The target is a CMP/dCMP-type deaminase domain-containing protein from the Terrabacteria group.

Target sequence: MCGTVGAAIETATGDVFVGVCVDTASSLGFCAEHSAAAAMLTAGQSEIVRMVAVDRHGAVLAPCGRCREFIIQLDEANVDTLVMTDLDSSIALRELLPFR

Starting binder: MSLSFETEEGRRAIARFLARRLREAGLDVSEEELAEFFDEMDGEEGAAMAFMLLMMAAEESPETFARKYRRIVRNFRRERRGS

All structures here are computed, and every verdict on binding is a prediction drawn from them, not a measurement.

Problem: Binder S4 grazes target H57, while M52 nestles among target A8, I9, E10, V16, R50, M51 and V52. What does S4H+M52L do?

Solution: The variant is predicted to bind worse, so the starting design remains the incumbent, the best so far. H4 finds no steady partner, and L52 keeps only target A8, E10 and V16. Leucine may lack methionine's reach, though neither change is tested alone.

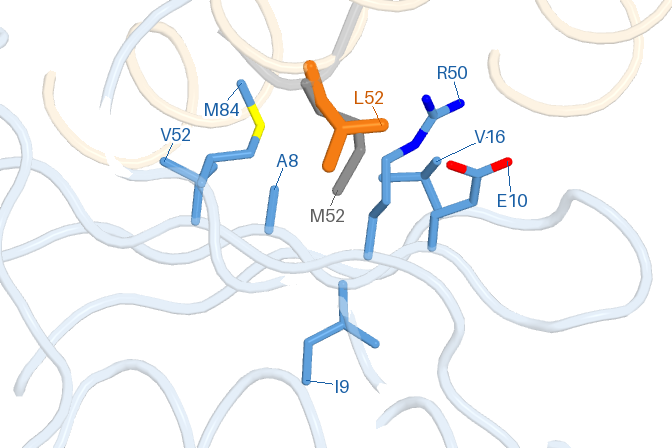
M52L near target A8, E10, V16 and R50, with the old side chain gray, the new one orange and target residues blue. The close-ups each come from a single predicted structure, whose polar contacts are dashed; a bond that most other predictions lack is treated as absent in the text.

Problem: Binder E59 forms a salt bridge with target R50. How does E59Q fare?

Solution: It is strongly disfavored by the calculation and dropped. Losing the charge may matter in this setting, but the model cannot place the binder reliably, so contacts cannot explain the result.

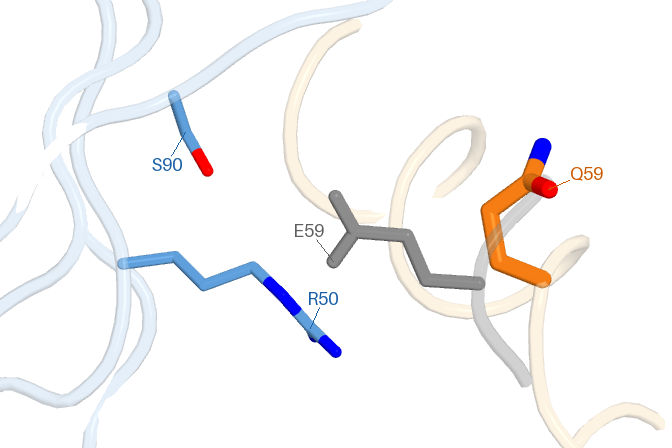
E59Q laid onto the earlier design's pose, beside target R50 and S90.

Problem: Binder F51 rests on target V52, V54, G58 and L87, and E79 brushes target F17. What comes of F51Y+E79R?

Solution: The pair is predicted to bind better and becomes the incumbent. Y51 hydrogen-bonds to the backbone of target G58 and trades V52 for V60 and M84. R79 bonds to the backbone of target V16 and lies against F17. Either new hydrogen bond could help anchor the binder.

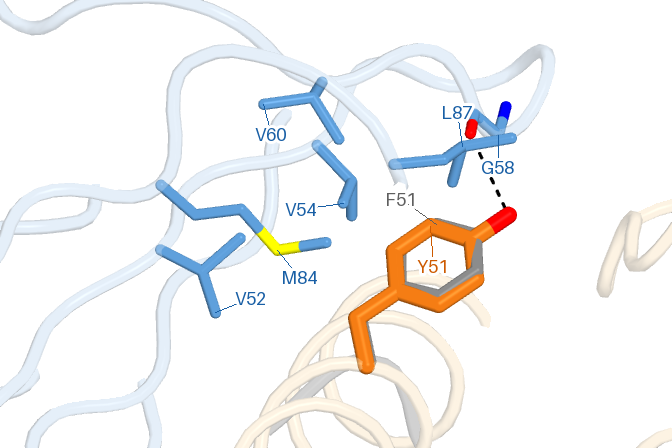
F51Y among target V54, G58, V60, M84 and L87.

Problem: Binder A48, on helix 3, sits against target strand residues A7 and A8. What is the effect of A48V?

Solution: This is expected to be a much weaker binder, and alanine stays. V48 adds target G6, V18, A53 and V54, but binder E44, E45 and M49 each lose a contact. The branched side chain probably props the helix away from the sheet.

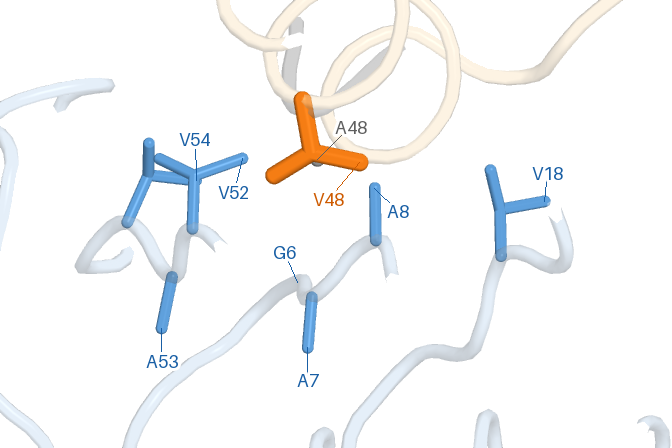
A48V against target G6, A7, A8, V18 and V54.

Problem: Binder L3 lightly touches target L87, and N75 hydrogen-bonds to target D15. How does L3I+N75F compare?

Solution: The calculation disfavors it, and the incumbent stands. I3 behaves much like leucine. F75 cannot make the hydrogen bond and only skims target V16 and F17, while binder R79 loses its hold on both. Those losses along helix 4 are the likelier cause.

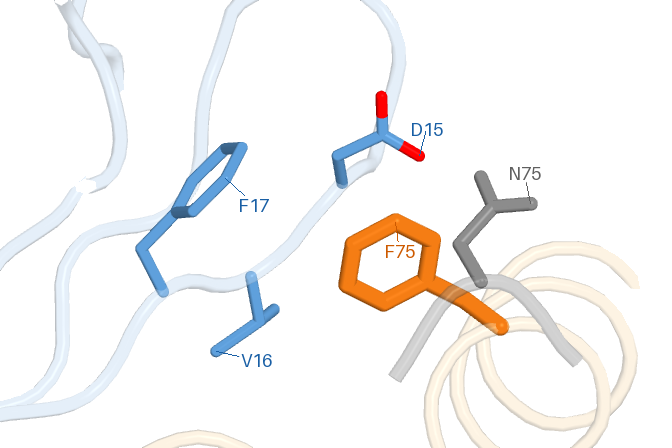
N75F beside target D15, V16 and F17.

Problem: Binder M56, on helix 3, leans on target E10. What happens with M56I?

Solution: The change is favored by the calculation and carried forward. I56 touches both E10 and R50 of the target, and binder Y51, M55 and E59 gain packing too. The compact, branched side chain may seat the helix more snugly.

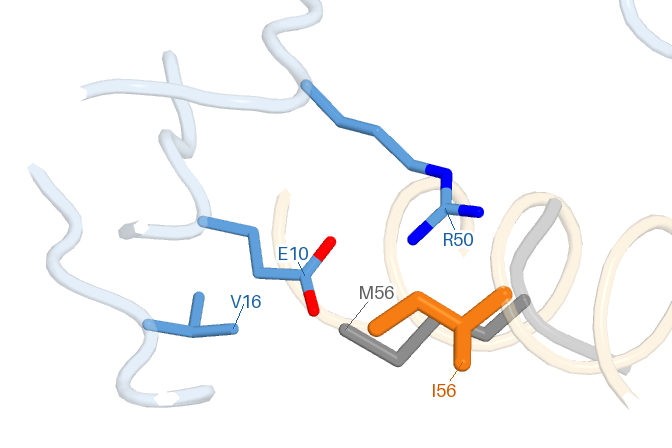
M56I with target E10, V16 and R50.

Problem: Binder M1 has no lasting target contact, while E59 lies against target R50 and pairs with its charge. What does M1S+E59Q bring?

Solution: This is expected to be a stronger binder and takes over as incumbent. S1 stays unengaged, Q59 hydrogen-bonds to target R50 and S90, and binder R71 loses its salt bridge to target D15. Given the earlier E59Q result, glutamine's value seems to depend on the surrounding sequence, which now includes S1, Y51, I56 and R79.

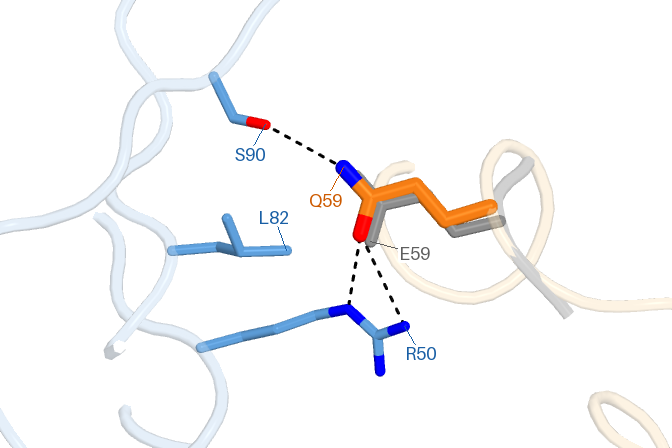
E59Q near target R50, L82 and S90.

Problem: Binder I56 spans target E10 and R50. How does I56H do?

Solution: It is predicted to bind far worse and is discarded. H56 hydrogen-bonds to target E10 but gives up the packing, and binder Y51 shifts from target G58 toward D86. A polar bond apparently cannot replace isoleucine's fit.

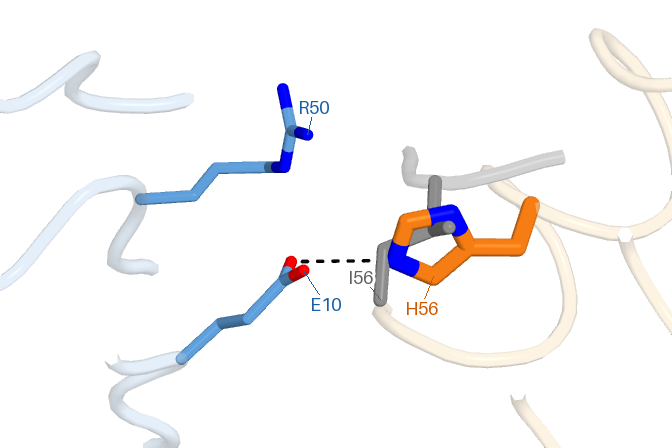
I56H beside target E10 and R50.

Problem: Binder I72, on helix 4, rests against target V16. What follows from I72W?

Solution: The calculation strongly disfavors it, so isoleucine remains. W72 has no stable target contact, and binder M41, E45 and R71 lose packing, although R71 regains its salt bridge. The indole is probably too bulky for this spot.

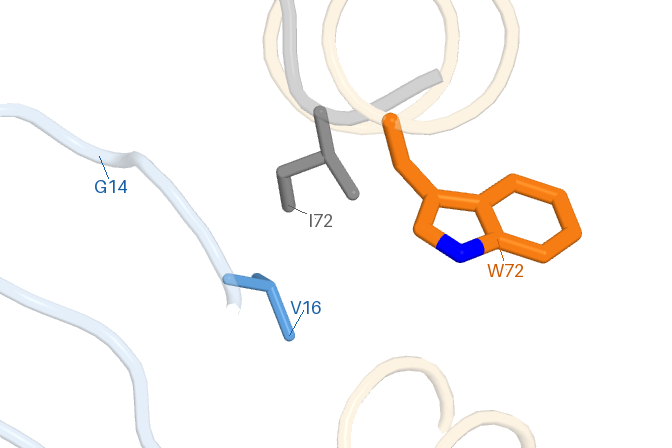
I72W near target G14 and V16.

Problem: With binder I56 touching target E10 and R50, what does the reversal I56M do?

Solution: A much weaker binder is expected, and I56 is retained. Methionine reaches only target E10, while binder Q59 loses its bond to target S90 and binder E60 its packing on target R50. This suggests isoleucine helps position its neighbors, which could explain the differing E59Q results.

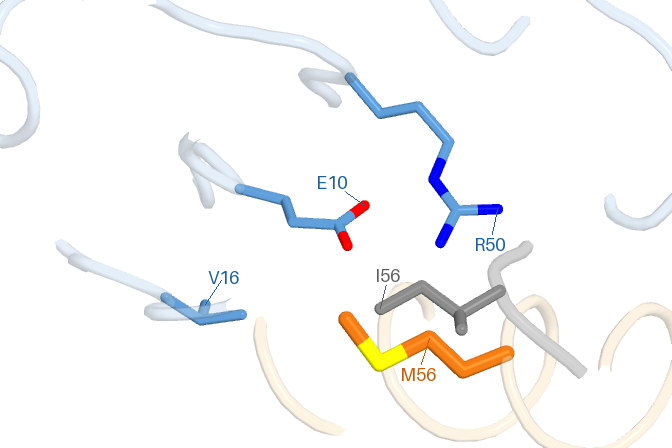
I56M with target E10, V16 and R50.

Problem: Binder loop residue E6 hydrogen-bonds to target H57, and R79 holds the target's V16 backbone and F17 ring. What about E6L+R79Q?

Solution: The pair is predicted to bind worse and is set aside. L6 moves against target R56, and Q79 disengages. Both hydrogen bonds disappear, and either loss could be responsible.

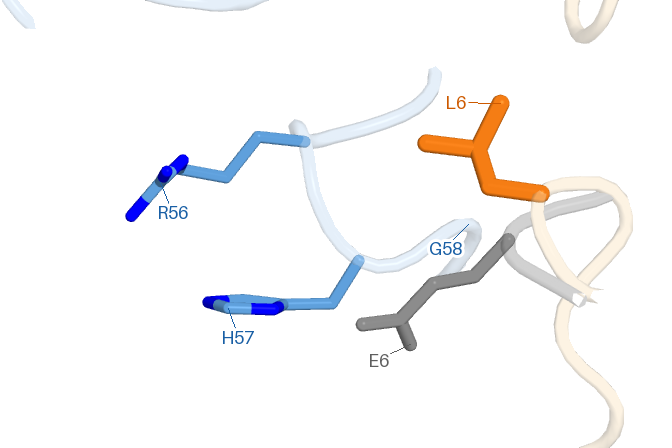
E6L by target R56, H57 and G58.

Problem: Binder M55 lies across target R50, L82 and M84. How does M55S turn out?

Solution: It is disfavored by the calculation, and methionine stays. S55 scarcely reaches target R50 and M84, so the small polar side chain likely leaves a largely nonpolar patch uncovered.

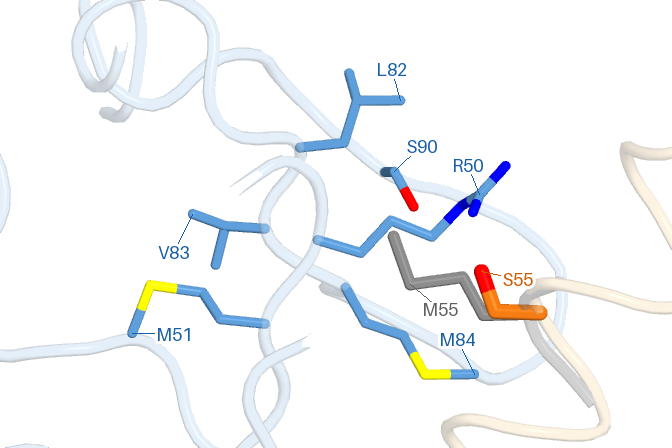
M55S facing target R50, L82 and M84.

Problem: Binder E44 contacts target T4 and V5. What results from E44L?

Solution: Predicted binding is about the same, and the incumbent is kept. L44 adds target G3 and R56, but binder M41 loses target V18 and binder A48 loses target G6. The gains and losses may cancel.

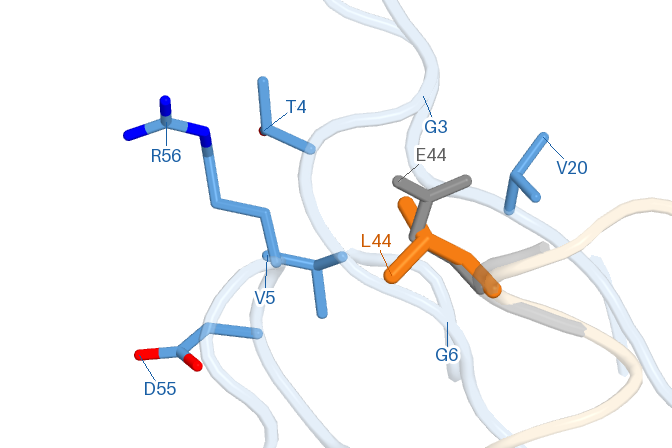
E44L near target G3, T4, V5 and R56.

Problem: Binder I56 meets target E10 and R50, and I72 meets target V16. Where does I56L+I72E lead?

Solution: The variant is expected to be a far weaker binder and is not kept. L56 retains only target R50. E72 still touches target V16 and bonds to its backbone, but binder M41, E44 and E45 lose contacts. Leucine's shape, a charge beside nonpolar valine, or both may be at fault.

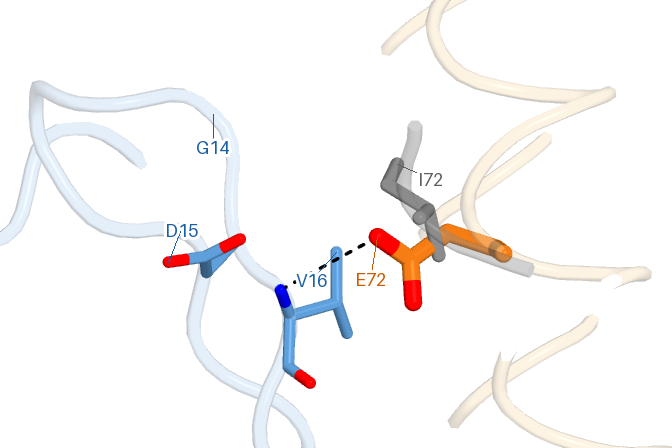
I72E beside target G14, D15 and V16.

Problem: Binder M49 covers target V16 and V18, and M55 covers target R50, L82 and M84. How does M49I+M55R fare?

Solution: The calculation heavily disfavors it, so both methionines remain. I49 loses target V16. R55 keeps target M84 but turns toward D88 and the L87 backbone. Shorter reach at 49 and repulsion between the new arginine and target R50 are both plausible, and this trial cannot separate them.

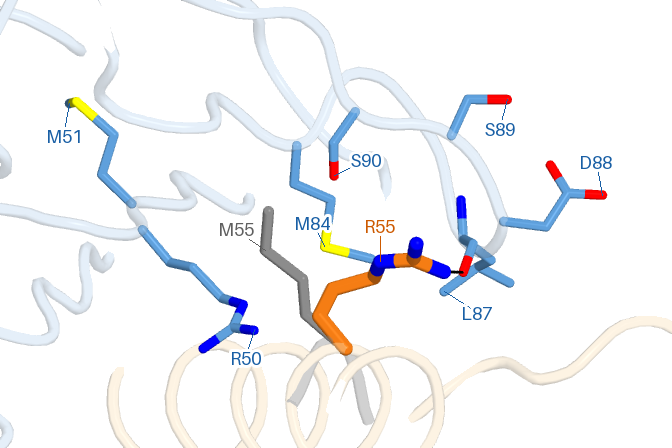
M55R among target R50, M84, L87 and D88.

Problem: Binder E6 bonds to target H57, while Y51 bonds to the target's G58 backbone amid V52, V54, V60, M84 and L87. What does E6R+Y51W do?

Solution: It is predicted to bind much worse, leaving the incumbent in place. R6 only grazes target R56 and H57, whereas W51 keeps all of tyrosine's contacts. The lost H57 bond or strain from the larger ring may contribute, but the contacts do not explain so large a drop.

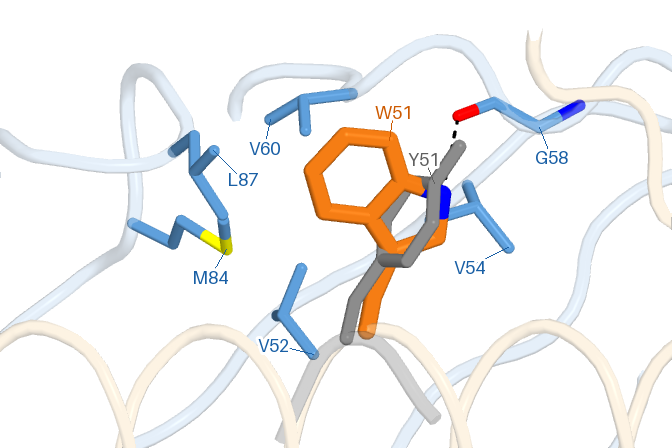
Y51W among target V52, V54, G58, V60, M84 and L87.

The best design overall carries M1S+F51Y+M56I+E59Q+E79R. It has a confidently modeled interface and is predicted to bind far better than the start.

Final binder: SSLSFETEEGRRAIARFLARRLREAGLDVSEEELAEFFDEMDGEEGAAMAYMLLMIAAQESPETFARKYRRIVRNFRRRRRGS

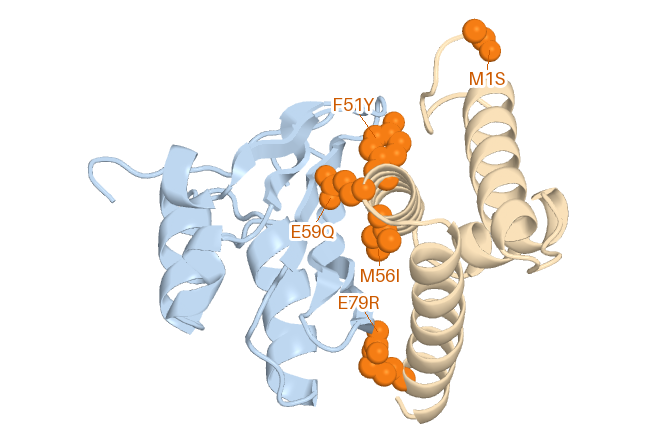
The final complex, with the target pale blue, the binder pale orange and side chains that differ from the start as orange spheres.

What does this target want from a binder? The predictions favor a helix lying close against the target's strands, with small alanine at binder position 48 and long, flexible methionine at 55, and probably at 49 and 52. Isoleucine is preferred at 56, where it spans target E10 and R50, and in that setting glutamine at 59 can link target R50 and S90. Position 44 accepts glutamate or leucine.

Around this core, the predictions favor isoleucine at binder position 72, against target V16. Paired changes also point to hydrogen bonds from binder Y51 and R79 to the target's backbone, from binder E6 to target H57, and from binder N75 to target D15. The calculations argue against extra bulk at 48 or 72, serine at 55, and histidine or methionine at 56. A side chain that gains contacts is not enough if its neighbors lose theirs.